# Mutating a nanobody against a DUF2293 domain-containing protein

The target is a DUF2293 domain-containing protein from Mesorhizobium.

Target sequence: MTAPTGRRRAIAKALTALLPLAPYADMEKIRTDAGSVHMKTLPPTIAVWLATIAHIRHMHTDYEKLLAEGYDRDSARFFVIEQTNIMLTRWRATRLLDADDEEE

Starting nanobody, numbered sequentially along the chain: EVQLLESGGGEVQPGGSLRLSCAASGFTLGDYHMSWYRQAPGKQREWVSVIFYNGKIRYAESVKGRFTISRDNAKNTLYLQMSSLRAEDTAVYYCARVAFTEGGSTKKSWGQGTLVTVKP

A model of the two together, with the target as the first chain:
Amino acid sequence: MTAPTGRRRAIAKALTALLPLAPYADMEKIRTDAGSVHMKTLPPTIAVWLATIAHIRHMHTDYEKLLAEGYDRDSARFFVIEQTNIMLTRWRATRLLDADDEEE
Amino acid sequence: EVQLLESGGGEVQPGGSLRLSCAASGFTLGDYHMSWYRQAPGKQREWVSVIFYNGKIRYAESVKGRFTISRDNAKNTLYLQMSSLRAEDTAVYYCARVAFTEGGSTKKSWGQGTLVTVKP
Repeated sequence: MTAPTGRRRAIAKALTALLPLAPYADMEKIRTDAGSVHMKTLPPTIAVWLATIAHIRHMHTDYEKLLAEGYDRDSARFFVIEQTNIMLTRWRATRLLDADDEEE
Repeated sequence: EVQLLESGGGEVQPGGSLRLSCAASGFTLGDYHMSWYRQAPGKQREWVSVIFYNGKIRYAESVKGRFTISRDNAKNTLYLQMSSLRAEDTAVYYCARVAFTEGGSTKKSWGQGTLVTVKP
């Protein structure tokens, strides 16, 4: 099931605003995740942000490798904040992860 | 050239304590994430603890409350204080410096390891 047409449009708009230079393949994966059922109760801008961070973490950092080495999820997420922000910066994202906010 | 030299391993009874040291040279230890790993015979190397460059500390669940990581930036040395040692803590313990590559991957520099044996 796909998100309603209005929500799909809002997600696409928020994603383009957030990630103006992200590659198409990355954008499509993030859009699909942000529009998924498990995110349907979130405002589109929040869904897009969380989907972006999850995508970069899993596809463009050592997050999965750290989990395999025995790091717990919170420790691995903290470890890769700088890597995530490097990728966000490369994509000219309008928002970055804040290490202090992740600790809360 | 990056060098890490672990020391302080040995034999100890269950419930005993040891302090491991890792002397670093060729870089400023406080600028990097520094980790302890261990490898028991026949097992994969596993993470034990990390101190991030900003001083935040994390532990594997299996060692929380028993092990304490610390560093002395003036001596360029990383420490692992181990207490309440158990047989399952028997392993070669490795110090690691974590650096990030241009592509965002990590590269670890390892020491040679120091053996900890917890005997009944």

All structures and binding changes here are computed, and none is confirmed by measurement.

## Arg58Asn

Arg58, in the binder's CDR2 loop, rests against the target's Ser75. What does Arg58Asn do to affinity?

It lowers predicted affinity, so the starting design remains the parent. The variant has no reliable bound structure, but the shorter side chain may give up useful packing.

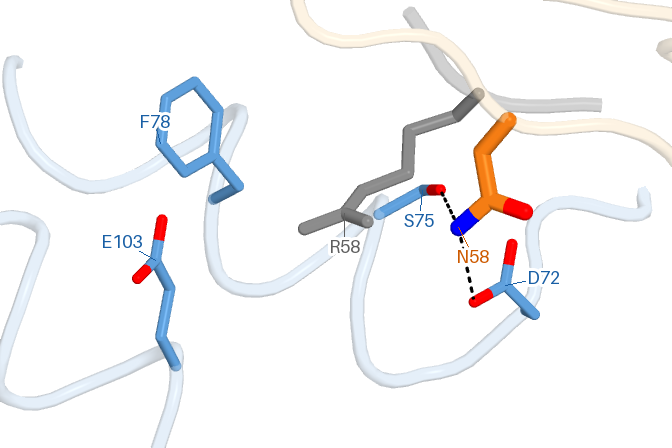
Arg58Asn, with the old side chain gray, the new one orange, and target Asp72, Ser75, Phe78 and Glu103 blue. These views use one predicted model apiece and draw its polar contacts as dashes; the text counts only contacts that most of the models share.

## Phe52Ile

Phe52 in CDR2 lies against the target's Phe78 and Phe79. Is Phe52Ile harmful or helpful to the complex?

Very harmful, by prediction. No convincing complex emerges, and a branched aliphatic group is probably a poor substitute for a flat ring among aromatic neighbours.

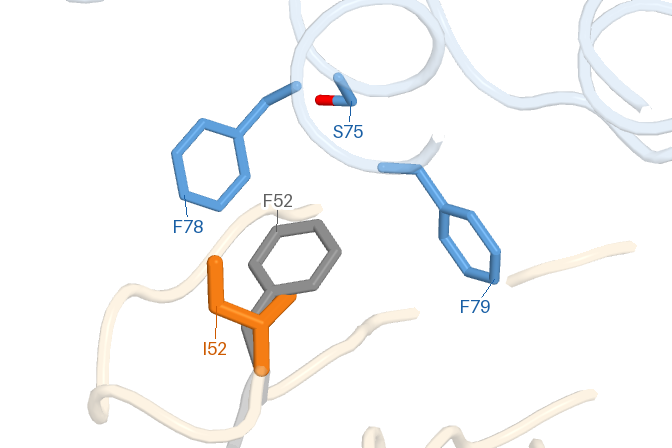
Phe52Ile laid onto the parent's pose, beside target Ser75, Phe78 and Phe79.

## His33Asn, Arg58Asn and Phe100Leu

His33 in CDR1 touches target Phe79, Arg58 touches target Ser75, and Phe100 in CDR3 touches target Phe79 and Gln83. Do His33Asn, Arg58Asn and Phe100Leu give the target a stronger partner?

No, the model gives an equivalent one, and the parent stays. Asn33 still meets target Phe79, Asn58 hydrogen-bonds to target Ser75, and Leu100 lies against target Glu82 and Gln83. Gains and losses may cancel.

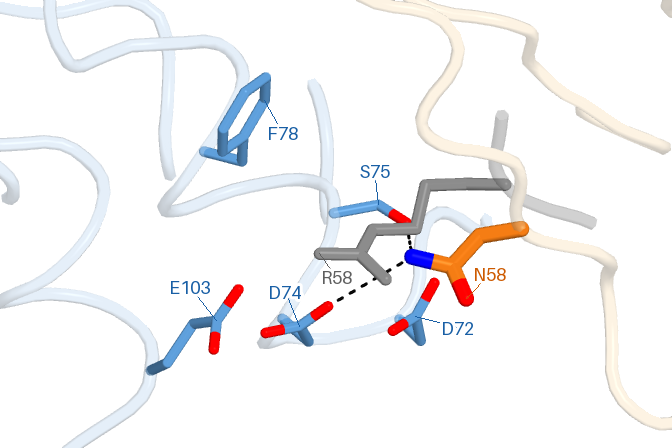
Arg58Asn beside target Asp72, Asp74, Ser75, Phe78 and Glu103.

## Ser35Arg

Ser35 in CDR1 hydrogen-bonds to the target's Tyr71. Does Ser35Arg affect binding?

It seems to: predicted binding weakens sharply. The variant cannot be placed with confidence, perhaps because arginine is too bulky for the space serine fills.

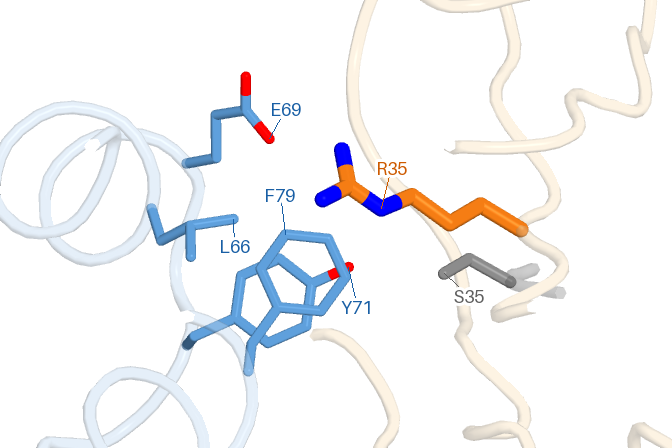
Ser35Arg beside target Leu66, Glu69, Tyr71 and Phe79.

## Phe52Leu

Return to the binder's Phe52, against target Phe78 and Phe79. Does Phe52Leu reduce affinity?

Yes, computed affinity falls, and the binding geometry is uncertain. Leucine costs less than isoleucine, but hydrophobicity alone seems insufficient here.

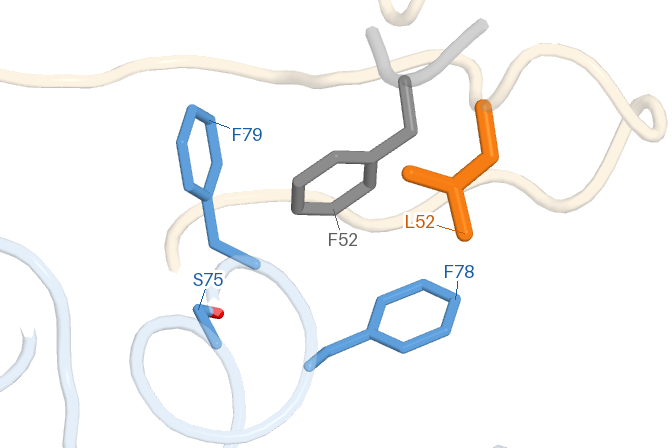
Phe52Leu beside target Ser75, Phe78 and Phe79.

## Arg58Ser

Arg58Ser shortens the binder side chain that leans on target Ser75. Does this variant enhance binding?

No, it reduces predicted binding and yields no dependable structure. As with asparagine alone, losing arginine's reach may be the cost.

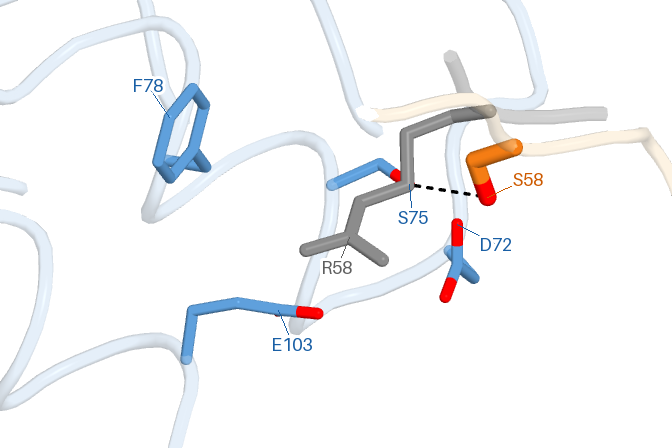
Arg58Ser beside target Asp72, Ser75, Phe78 and Glu103.

## Arg58Asn, Ser105Thr and Thr106Leu

Arg58 touches target Ser75. In CDR3, Ser105 only grazes target Asp62 and Gln83, while Thr106 lies against target Asp62 and Phe79, hydrogen-bonding to the aspartate through backbone and side chain. What do Arg58Asn, Ser105Thr and Thr106Leu do to affinity?

They raise predicted affinity, and this variant becomes the parent. Asn58 hydrogen-bonds to target Ser75, Thr105 makes no lasting contact, and Leu106 rests on target Asp62 without the hydrogen bonds. The binder's Tyr37 and Phe52 gain packing on target Tyr71 and Ser75, respectively. Since Arg58Asn alone is unfavorable, the CDR3 pair probably makes the difference, though their shares cannot be separated.

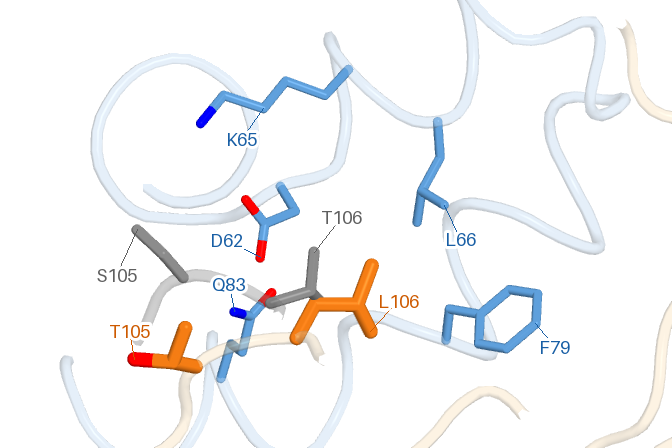
Thr106Leu and Ser105Thr beside target Asp62, Lys65, Leu66, Phe79 and Gln83.

## His33Asn

The binder's His33 sits against target Phe79. Is His33Asn on its own harmful or helpful?

Helpful, by prediction, and it is carried forward. Asn33 keeps that contact, Asn58 gains a hydrogen bond to target Asp74, and the Leu106 backbone gains one to target Asp62. The smaller residue may let the binder settle better, although its Lys108 now nears the like-charged target Lys65.

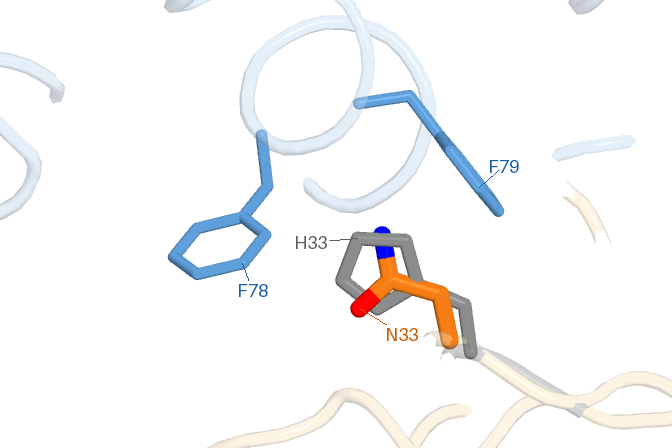
His33Asn beside target Phe78 and Phe79.

## Phe100Glu

In this parent, Phe100 lies against target Glu82 and Gln83. Does Phe100Glu give the target a stronger partner?

No, a weaker one in the model. Glu100 still touches target Glu82, bringing two negative charges together. Both repulsion and the loss of nonpolar surface could contribute.

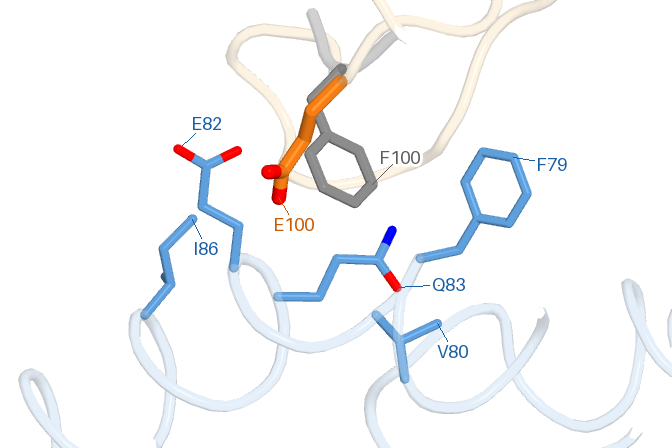
Phe100Glu beside target Phe79, Val80, Glu82, Gln83 and Ile86.

## Asn33Ser, Val50Ile and Lys56His

Asn33 touches target Phe79. In CDR2, Val50 touches target Tyr71 and Phe79, while Lys56 forms a salt bridge with target Asp74 and leans on target Phe78. Do Asn33Ser, Val50Ile and Lys56His affect binding?

They seem to: predicted binding weakens greatly, with no trustworthy complex. A lost salt bridge or crowding at position 50 is plausible, but no single mutation can be blamed.

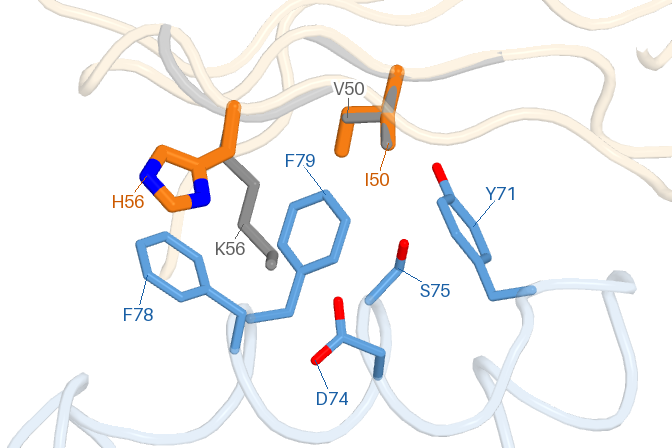
Lys56His and Val50Ile laid onto the parent's pose, beside target Tyr71, Asp74, Ser75, Phe78 and Phe79.

## Phe100Met

Consider Phe100 again, against target Glu82 and Gln83. Does Phe100Met reduce affinity?

No, computed affinity rises, making this the new parent. Met100 keeps both contacts and also reaches target Ile86, probably because its flexible, nonpolar chain follows the helix surface. Leu106 gains contact with target Phe79, and Lys108 is no longer close to target Lys65.

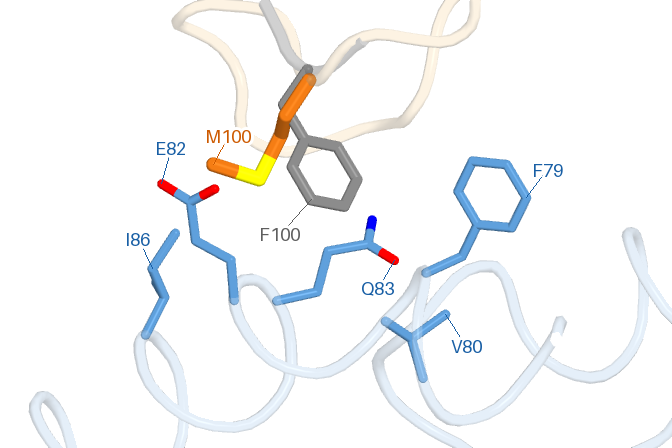
Phe100Met beside target Phe79, Val80, Glu82, Gln83 and Ile86.

## Val98Ile, Met100Leu and Lys107Ser

In CDR3, Val98 touches target Phe79, Met100 spans target Glu82, Gln83 and Ile86, and Lys107 has no consistent partner. Do Val98Ile, Met100Leu and Lys107Ser enhance binding?

No, predicted binding is about unaltered, and the parent stays. Ile98 still meets target Phe79, Leu100 loses only target Ile86, and Ser107 remains unengaged. Conservative nonpolar swaps appear tolerable, at least in this combination.

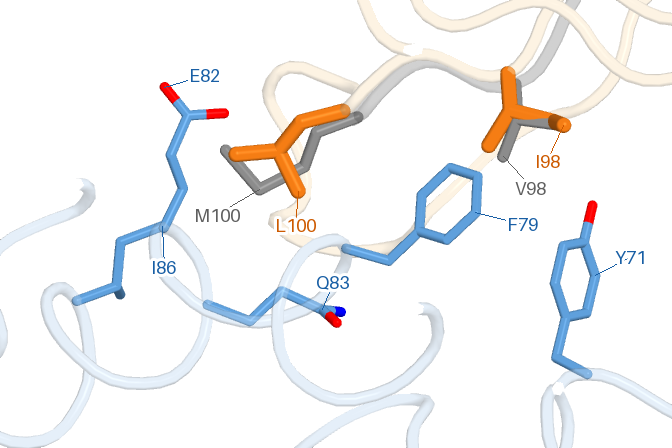
Met100Leu and Val98Ile beside target Tyr71, Phe79, Glu82, Gln83 and Ile86.

## Met100Lys

Met100Lys puts a positive charge where the binder touches target Glu82, Gln83 and Ile86. What does it do to affinity?

It lowers predicted affinity steeply. Lys100 forms a salt bridge with target Glu82 but loses the other contacts. The ion pair apparently cannot repay the lost packing and the cost of stripping water from a charge.

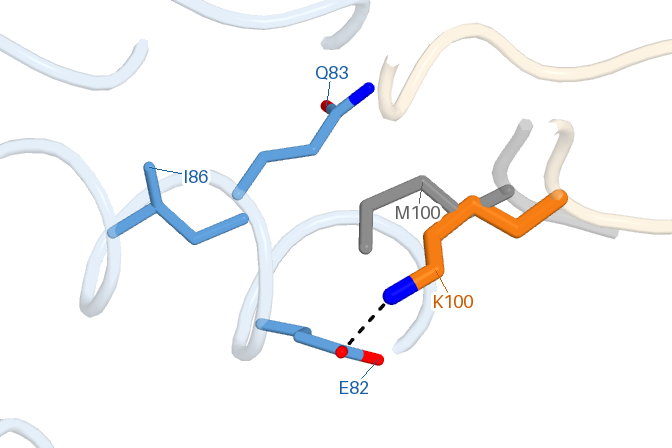
Met100Lys beside target Glu82, Gln83 and Ile86.

## Phe52Met

The binder's Phe52 now contacts target Ser75, Phe78 and Phe79. Is Phe52Met harmful or helpful?

Very harmful, the model says. Met52 loses target Phe79, Lys56 leaves target Phe78, and Asn58 loses its hydrogen bond to target Asp74. The ring may brace the surrounding CDR2 contacts as well as making its own.

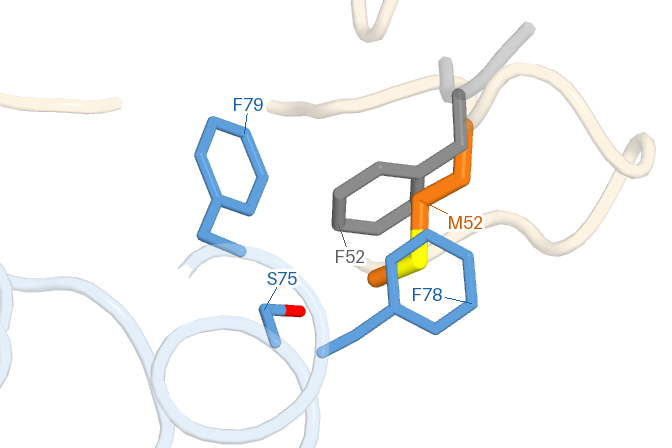
Phe52Met beside target Ser75, Phe78 and Phe79.

## Val98Asn

The binder's Val98 rests on target Phe79. Does Val98Asn give the target a stronger partner?

No, a far weaker one is predicted. Asn98 still touches that ring, but the binder's Val50 no longer does. A polar amide is probably costly in this hydrophobic spot.

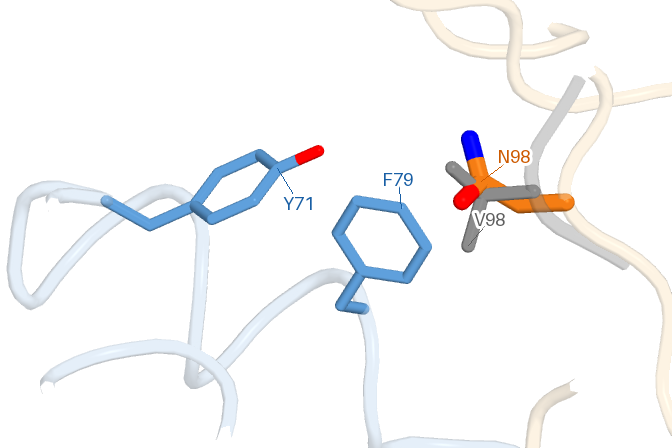
Val98Asn beside target Tyr71 and Phe79.

## Tyr53Ile

Tyr53 in CDR2 leans on target Phe78. Does Tyr53Ile affect binding?

It doesn't appear to in the prediction, and the parent is kept. Ile53 makes no stable contact, but the binder's Asn54 now touches target Phe78, which may compensate.

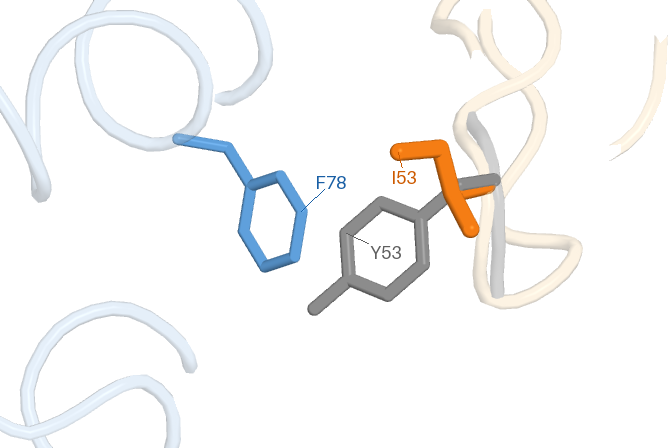
Tyr53Ile beside target Phe78.

## Asn33His

The binder's Asn33 touches target Phe79, and Asn33His restores the starting residue. Does it reduce affinity?

Yes, predicted affinity decreases. His33 touches the same ring, so the contacts do not explain the loss, though it matches the earlier preference for asparagine.

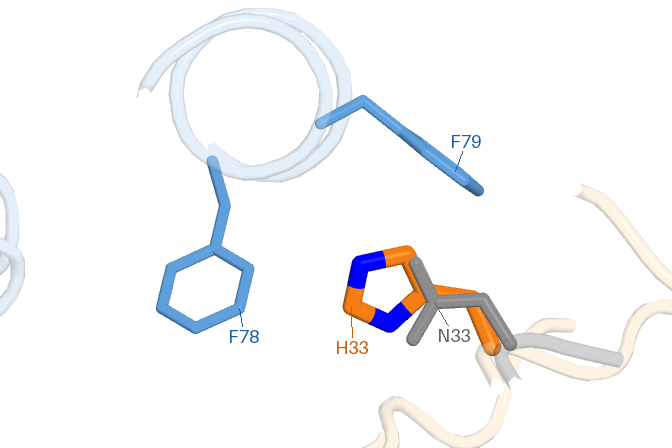
Asn33His beside target Phe78 and Phe79.

## Asn58Tyr, Met100His and Lys108Leu

Asn58 hydrogen-bonds to target Asp74 and Ser75, Met100 covers target Glu82, Gln83 and Ile86, and Lys108 in CDR3 forms a salt bridge with target Glu69. Do Asn58Tyr, Met100His and Lys108Leu enhance binding?

No, they greatly reduce computed binding, leaving no credible bound arrangement. Several interactions are probably disrupted at once, and the cost of each is unknown.

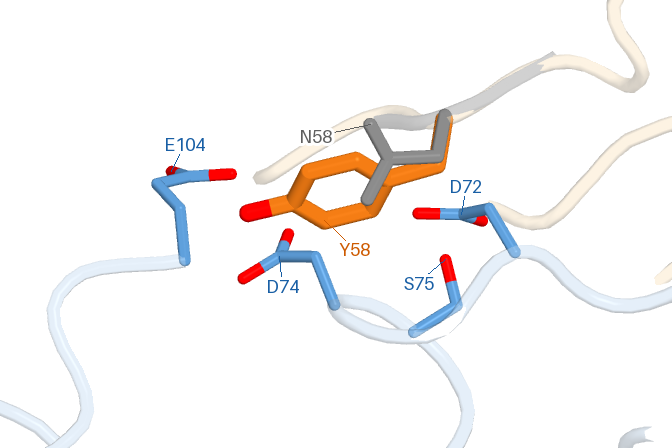
Asn58Tyr laid onto the parent's pose, beside target Asp72, Asp74, Ser75 and Glu104.

## Phe52Pro

Phe52Pro replaces the binder's aromatic ring against target Ser75, Phe78 and Phe79. What does it do to affinity?

It sharply lowers predicted affinity, and the complex cannot be modelled reliably. Besides removing aromatic packing, proline may distort the CDR2 backbone.

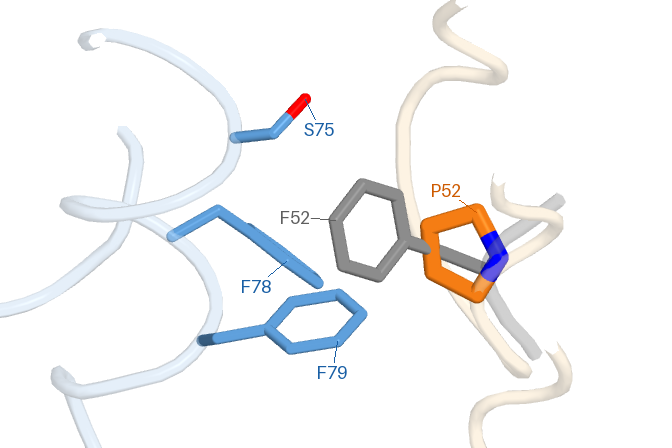
Phe52Pro beside target Ser75, Phe78 and Phe79.

## The resulting design

The best design carries His33Asn, Arg58Asn, Phe100Met, Ser105Thr and Thr106Leu. It is predicted to bind far better than the start, with moderate confidence in its modelled interface.

Its sequence: EVQLLESGGGEVQPGGSLRLSCAASGFTLGDYNMSWYRQAPGKQREWVSVIFYNGKINYAESVKGRFTISRDNAKNTLYLQMSSLRAEDTAVYYCARVAMTEGGTLKKSWGQGTLVTVKP

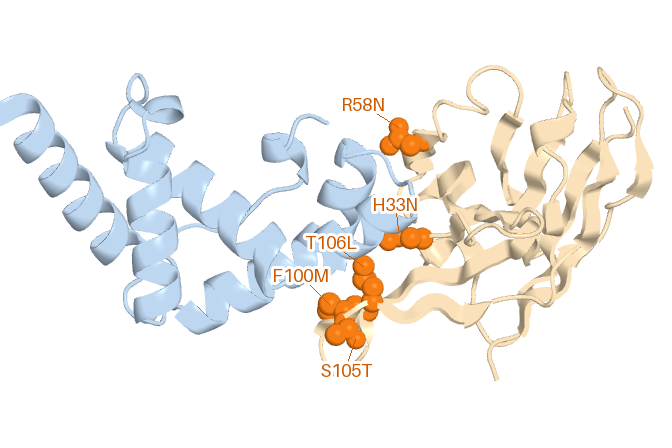
The final complex, with the target pale blue, the binder pale orange, and side chains that differ from the start as orange spheres.

## What does this target want from a binder?

The predictions favor close packing around the target's Phe78 and Phe79. Binder position 52 prefers phenylalanine to isoleucine, leucine, methionine or proline. Position 98 suits a nonpolar branched side chain, position 33 prefers asparagine to histidine, and position 53 can do without its ring.

Against target Glu82, Gln83 and Ile86, the predictions favor a flexible, nonpolar residue at binder position 100, particularly methionine. Charges of either sign fare badly there, even when a salt bridge forms.

Polar contacts surround this core in the model: binder Ser35 and Tyr37 with target Tyr71, binder Tyr37, Lys108 and the Trp47 backbone with target Glu69, and binder Lys56 and Asn58 with target Asp74. Asn58 is favored in company with Thr105 and Leu106, but not as a lone change to the start. The predictions argue for preserving these contacts and for avoiding arginine at 35, a polar amide at 98, charge at 100 and loss of the aromatic ring at 52.